Designing a minibinder for a Novosphingobium thioesterase superfamily protein

Target, a thioesterase superfamily protein from Novosphingobium: MTFRTTGQIRSAHIDDTGIVFYPRYFEMLNAAVEDWFARGLGASFNSMHLDRGIGVPTVQLSAELEAPSTLGEELTILLTPGRIGRSSCCYDAVFTARGLVRLRATGTLVCMNLETRKSEPWPEDIRERMTQYLVPIV

Starting binder, 68 residues: SREYEYDVYTRRSGDDEYDLAVFYDDDGIPFAVLVLHPKTNRITKVLPTPSELGNVDLDGVVRRVEAQ

Modelled complex:
Amino acid sequence: MTFRTTGQIRSAHIDDTGIVFYPRYFEMLNAAVEDWFARGLGASFNSMHLDRGIGVPTVQLSAELEAPSTLGEELTILLTPGRIGRSSCCYDAVFTARGLVRLRATGTLVCMNLETRKSEPWPEDIRERMTQYLVPIV
Amino acid sequence: SREYEYDVYTRRSGDDEYDLAVFYDDDGIPFAVLVLHPKTNRITKVLPTPSELGNVDLDGVVRRVEAQ
Repeated sequence: MTFRTTGQIRSAHIDDTGIVFYPRYFEMLNAAVEDWFARGLGASFNSMHLDRGIGVPTVQLSAELEAPSTLGEELTILLTPGRIGRSSCCYDAVFTARGLVRLRATGTLVCMNLETRKSEPWPEDIRERMTQYLVPIV
Repeated sequence: SREYEYDVYTRRSGDDEYDLAVFYDDDGIPFAVLVLHPKTNRITKVLPTPSELGNVDLDGVVRRVEAQ
């Protein structure tokens, strides 16, 4: 149901007060989605680009900063895939450290043909693996 | 895992001041704008329009966020 990965806070992305500057979360979130595809779906972004000619851009993103994150913390990132469309996938993300939520996000991924720059259906093997995240374990 | 090139701006709309981060691809073309809303700490992503690929209209981005 949920894919877990981590994000490291680097000094280059800390503001003057020692708090993570908000664009850094976008970079970590994109990395977490890549990790999900590589480790969760068995289909790295590199293999999708080179072997299948497919990109997976985020076309919609909304997030809420709930608490600051600081240098030296490691963020746990939980991705919960939701609705899987023909050419899209929605997800929720939660960033936590020390038991406290730092950011909640929702986003939408699209399967994009890199040559035409248009959306296309998910490959069936990827769609099948994505769907496994939606099936309850009884 | 990738670090992106981005620049940061502010724009005022009425009493609100928005922070904007404009992200660039390897060719220097803007591909995303992250907008931090001043009162809610909400972050939204806005895609540049085709006419903005040479120069992002930051006031236009704020107007689109406010219309949502």

The target site combines a helical face, including Tyr22, Pro23, Phe26 and Glu27, with a strand running from Val59 to Leu65. The binder's N-terminal loop and first three strands meet the helix, while its fourth strand pairs with the target strand. All structures and binding outcomes here are computational estimates, and none has been measured. Each variant mutates the current lead, the best binder so far.

1. What do Leu20→Asn, Phe31→Pro and Leu34→Phe do to the starting design? The variant is predicted to bind far more weakly. Originally, third-strand Phe31 and Leu34 rest against target Phe26, and Leu20 grazes target Tyr22. The variant cannot be placed reliably, so its contacts are unknown, though proline may disrupt the strand.

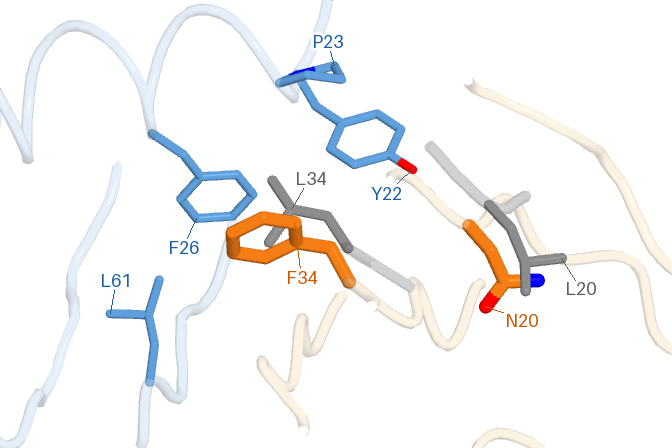
Leu34→Phe and Leu20→Asn near target Tyr22, Pro23 and Phe26, with old side chains gray, new ones orange and target residues blue. The close-ups each come from a single predicted structure, whose polar contacts are dashed; the discussion ignores those that don't recur across predictions.

2. How do Glu3→Asp, Leu34→Glu and Arg42→Ile fare? They underperform badly in silico and yield no dependable binding geometry. Glu34 would bring a charge toward target Phe26, and isoleucine cannot reproduce Arg42's hydrogen bond to target Ser62. Either could contribute, and the starting design stays.

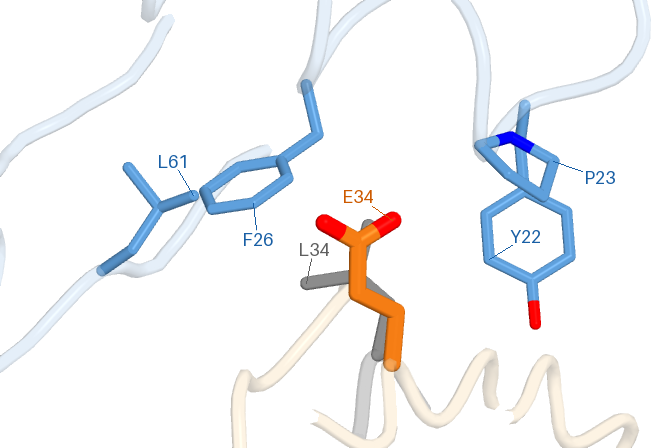
Leu34→Glu near target Tyr22, Pro23, Phe26 and Leu61.

3. What follows from Asp19→Glu, in the second strand? Predicted binding tightens, making this the current lead. Glu19 keeps the backbone hydrogen bond to target Tyr22 and also leans against that residue, probably because its extra methylene adds reach.

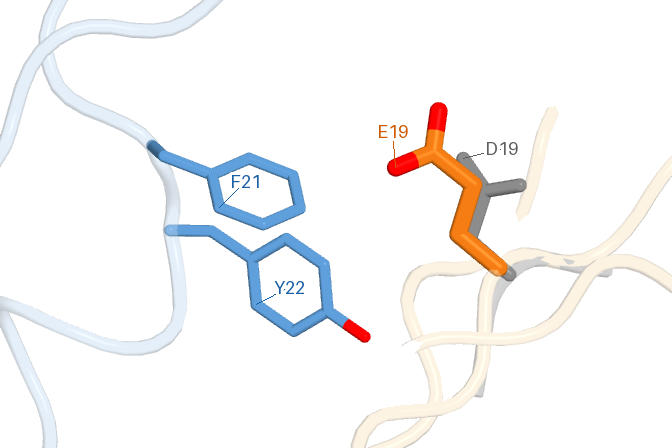
Asp19→Glu beside target Phe21 and Tyr22.

4. What about Val8→Met, Phe31→Trp and Arg42→Trp? Predicted binding is about the same, and none is kept. Position 8 shifts from target Phe21 to target Tyr22 and Pro23, while Trp31 still meets target Phe26. Trp42 trades a hydrogen bond for packing along target Ser62 to Glu64. The added bulk brings no evident net benefit.

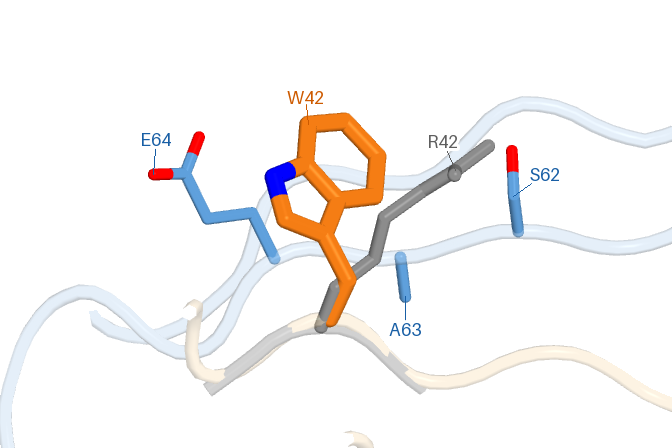
Arg42→Trp alongside target Ser62, Ala63 and Glu64.

5. Does Ala32→Ser, in the third strand, matter? It performs much like the current lead in silico and is set aside. Alanine has no consistent target contact, and serine only brushes target Phe26.

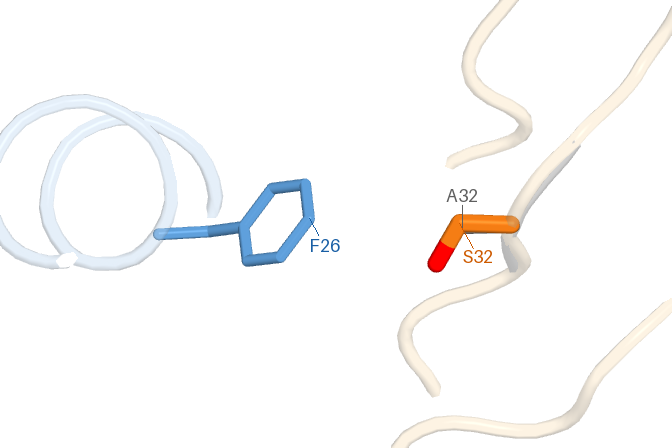
Ala32→Ser near target Phe26.

6. How do Glu19→Ser, Ala32→Ser and Lys45→Met work together? This variant is predicted to bind more tightly and becomes the current lead. Ser19 adds a side-chain hydrogen bond to target Tyr22, although Leu34 loses its backbone bond there, and Ser32 settles against target Phe26. Fourth-strand Met45 gives up lysine's hydrogen bond to target Thr58 but extends its packing across target Thr58, Val59 and Gln60, and binder Leu47 now reaches target Val59. A flexible, uncharged side chain plausibly suits this stretch, but the mutations' contributions cannot be separated.

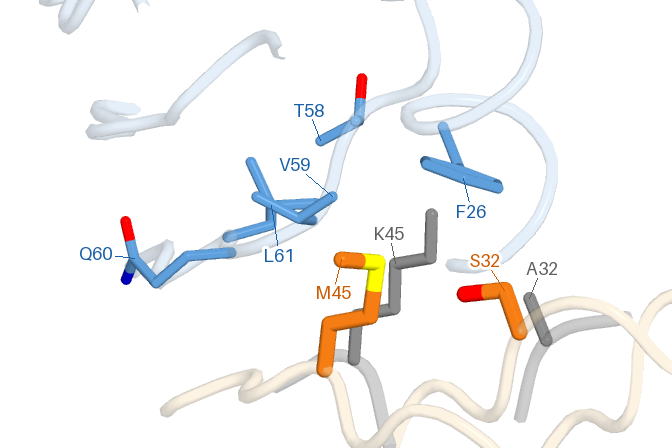
Lys45→Met and Ala32→Ser with target Phe26 and Thr58 to Leu61.

7. What happens with Leu20→Glu, Asn41→Tyr and Met45→Val? Computed binding is far weaker, and no reliable complex emerges. In the current lead, Asn41 and Met45 form backbone hydrogen bonds with target Leu65 and Leu61. Valine may be too short to cover methionine's patch, although the other mutations could also be responsible.

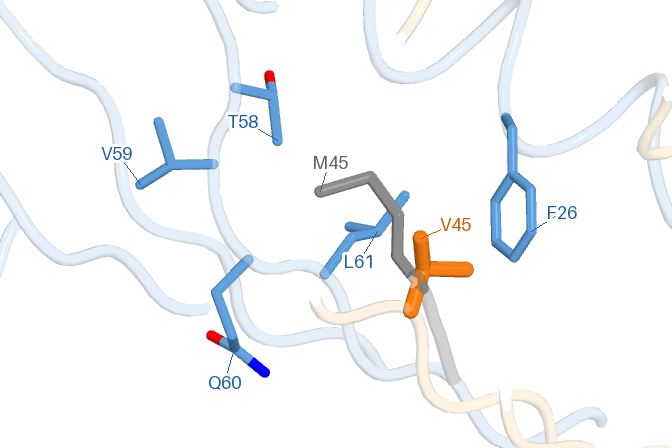
Met45→Val with target Phe26 and Thr58 to Leu61.

8. Where do Tyr6→Asp, Phe31→Met and Ile43→Tyr take the design? It underperforms in silico. Tyr43 gains packing, including against target Leu61 and Leu103, but positions 6 and 31 let go of target Pro23 and Phe26. Binder Tyr4 also loses its hydrogen bonds to target Glu27 and Asn30. Losses on the helix appear to outweigh the gains.

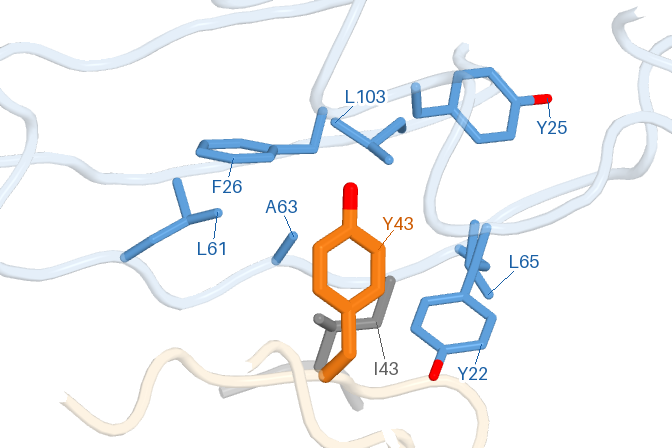
Ile43→Tyr among target Tyr22, Leu61, Ala63, Leu65 and Leu103.

9. What is the effect of Tyr6→Pro, Leu36→Ile and Asn41→Val? Much weaker binding is predicted, with the binder sitting differently. These positions leave target Pro23, Tyr22 and Leu65, and Pro6 and Ile36 instead meet target Lys118 and Arg117. Proline may distort the first strand while removing an aromatic contact.

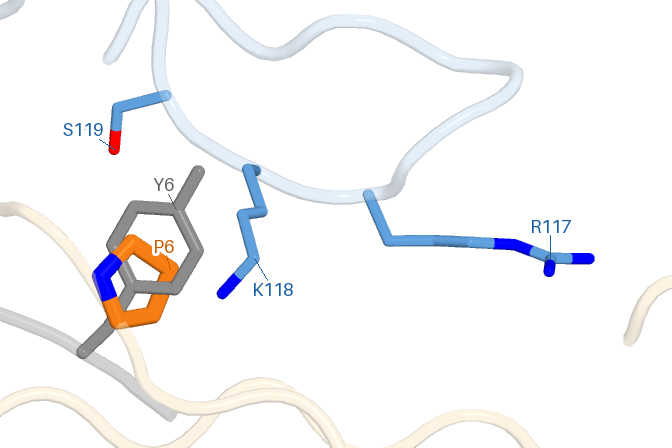
Tyr6→Pro near target Arg117, Lys118 and Ser119, with the current lead overlaid on the variant's pose.

10. Do Ser1→Asp, Asp16→Asn and Leu47→Pro change anything? Predicted binding stays roughly level, so the current lead remains. Asp1 gains a salt bridge to target Arg24, but Pro47 drops the contact with target Val59 and Met45 loses target Phe26. These effects may cancel. Position 16 has no lasting contact either way.

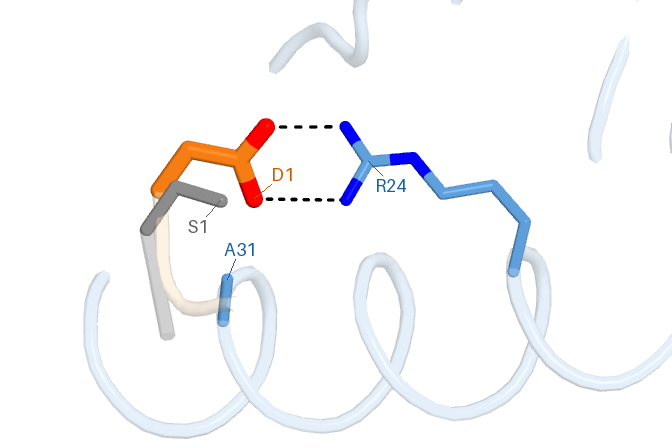
Ser1→Asp near target Arg24 and Ala31.

11. How does the binder respond to Leu34→Lys, Leu36→Met and Thr44→Ala? It underperforms heavily in silico. Lys34 still lies against target Phe26, Met36 adds target Leu65, and position 44 stays marginal. However, binder Tyr4 and Phe31 both lose target Phe26, suggesting that a charge may unsettle this hydrophobic cluster.

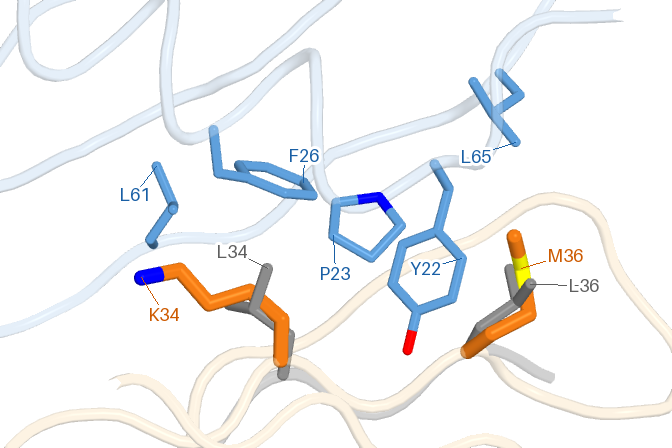
Leu34→Lys and Leu36→Met with target Tyr22, Phe26 and Leu65.

12. What comes of Ala21→Trp, Thr44→Ile and Met45→Ile? The variant is predicted to bind much more weakly. Ile45 retains methionine's partners and Ile44 rests on target Ser62, but positions 19 and 21 lose their hydrogen bonds to target Tyr22. Trp21 reaches target Phe21 as binder Val8 loses it, so the large ring may crowd a closely fitting spot.

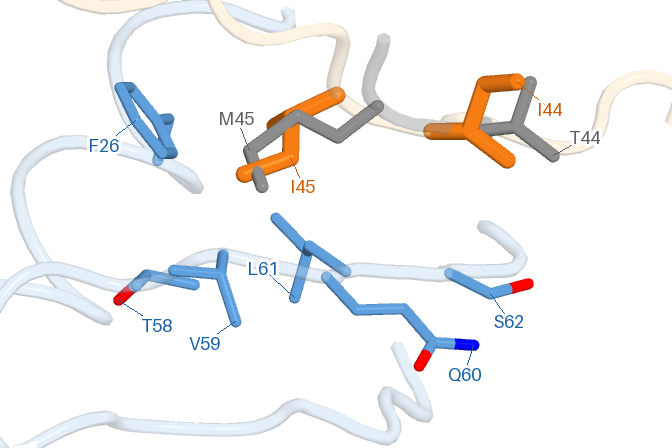
Met45→Ile and Thr44→Ile with target Phe26 and Thr58 to Ser62.

13. Does Gly54→His make a difference? Modelled binding is essentially unchanged, and the mutation is dropped. This loop position has no persistent target contact with either residue.

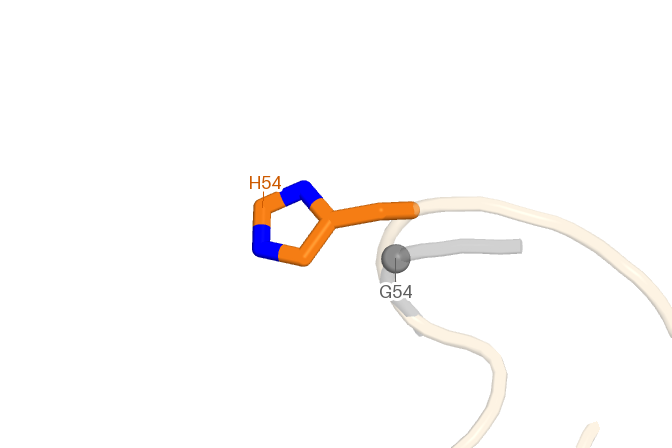
Gly54→His, with no target residue close enough to draw.

14. And Thr49→Arg, also in a loop? It roughly matches the current lead in silico and is not kept. Neither side chain engages the target consistently, so the added charge apparently finds no partner there.

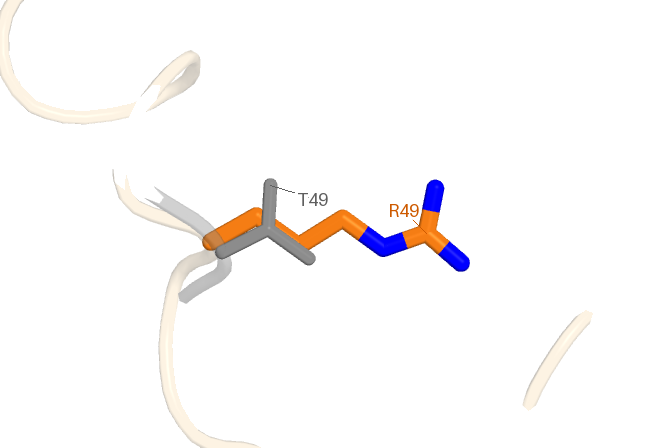
Thr49→Arg, with no target residue close enough to draw.

15. What do Arg2→Glu and His37→Asn bring? The pair outperforms the current lead in silico and is carried forward. In the N-terminal loop, Arg2 only skims target Glu27, whereas Glu2 forms a salt bridge with target Arg24 and touches target Ala31. Position 37 has no regular contact before or after. Charge pairing is a plausible explanation, though neither mutation is tested alone.

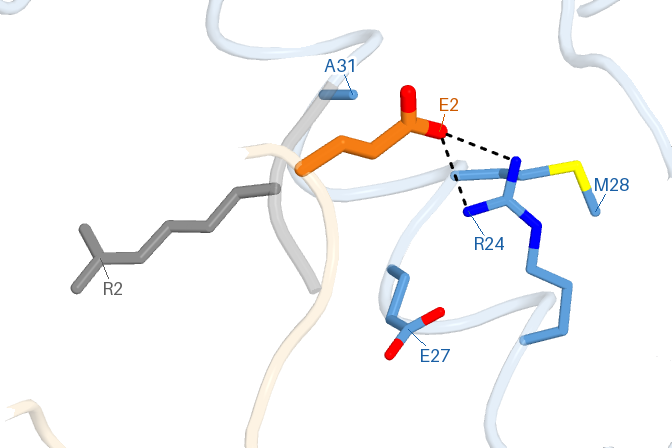
Arg2→Glu near target Arg24, Glu27, Met28 and Ala31.

16. How do Phe23→Tyr, Leu36→Phe and Arg42→Glu compare? Predicted binding weakens. Second-strand Tyr23 exchanges packing against target Pro23 for a hydrogen bond to its backbone, Phe36 keeps leucine's partners, and position 42 remains peripheral. Binder Tyr4 loses target Phe26 and its backbone bond to target Glu27, while Glu2 loses target Ala31. The new hydrogen bond seemingly cannot offset a looser N-terminal loop.

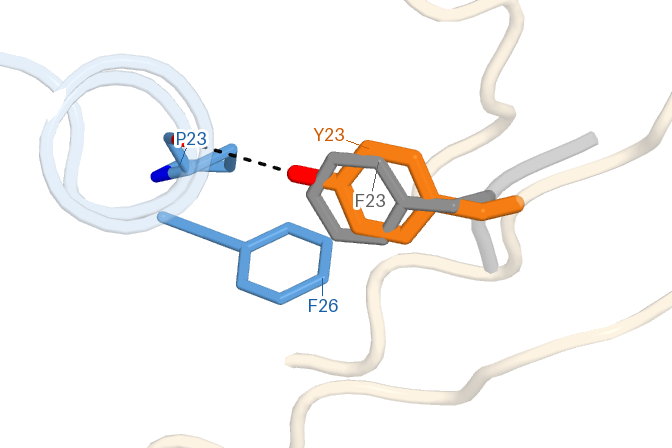
Phe23→Tyr beside target Pro23 and Phe26.

17. What results from Tyr6→Asp, Met45→Thr and Leu47→Phe? Binding is expected to be far weaker. Asp6 leaves target Pro23 and pairs with target Arg24, but sits near target Glu27, which probably repels it. Thr45 holds only target Leu61, and binder Phe31 loses target Phe26. Phe47 spreads over target Thr58 to Gln60, apparently without making up the difference.

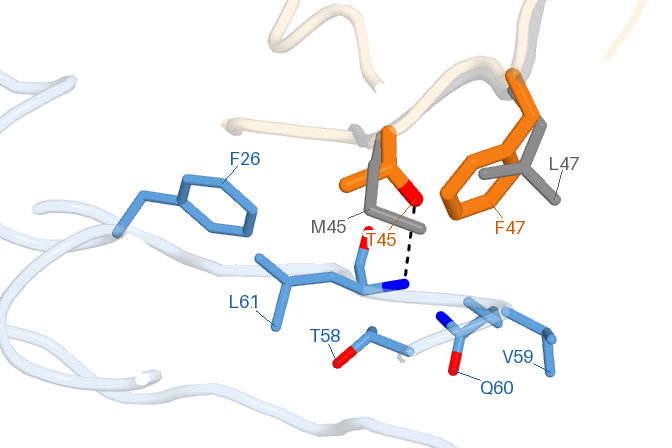
Met45→Thr and Leu47→Phe with target Phe26 and Thr58 to Leu61.

The best design overall is variant 15, which is predicted to bind far more tightly than the start and has a confidently modelled interface. It carries Arg2→Glu, Asp19→Ser, Ala32→Ser, His37→Asn and Lys45→Met.

Final sequence: SEEYEYDVYTRRSGDDEYSLAVFYDDDGIPFSVLVLNPKTNRITMVLPTPSELGNVDLDGVVRRVEAQ

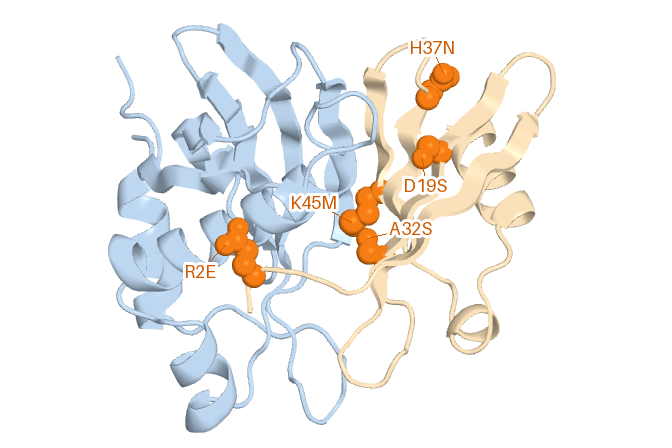
The final complex, with the target pale blue, the binder pale orange and side chains that differ from the start as orange spheres.

The predictions favor a largely hydrophobic cover over target Phe21, Tyr22, Pro23 and Phe26, built from aromatic binder residues at 4, 6, 23 and 31 and aliphatic ones at 8, 34 and 36. Small binder residues fit close in, with Ser19 and Ala21 hydrogen-bonding to target Tyr22. At the rim, an acidic residue at binder position 2 complements target Arg24.

Along the target strand, they favor backbone pairing through binder positions 41, 43 and 45, with isoleucine at 43 and a long, unbranched methionine at 45. They disfavor designs with a charge at 34, aspartate at 6, proline in the contacting strands, a bulky ring at 21 or a β-branched residue at 45, although each of these warnings rests on variants with several mutations.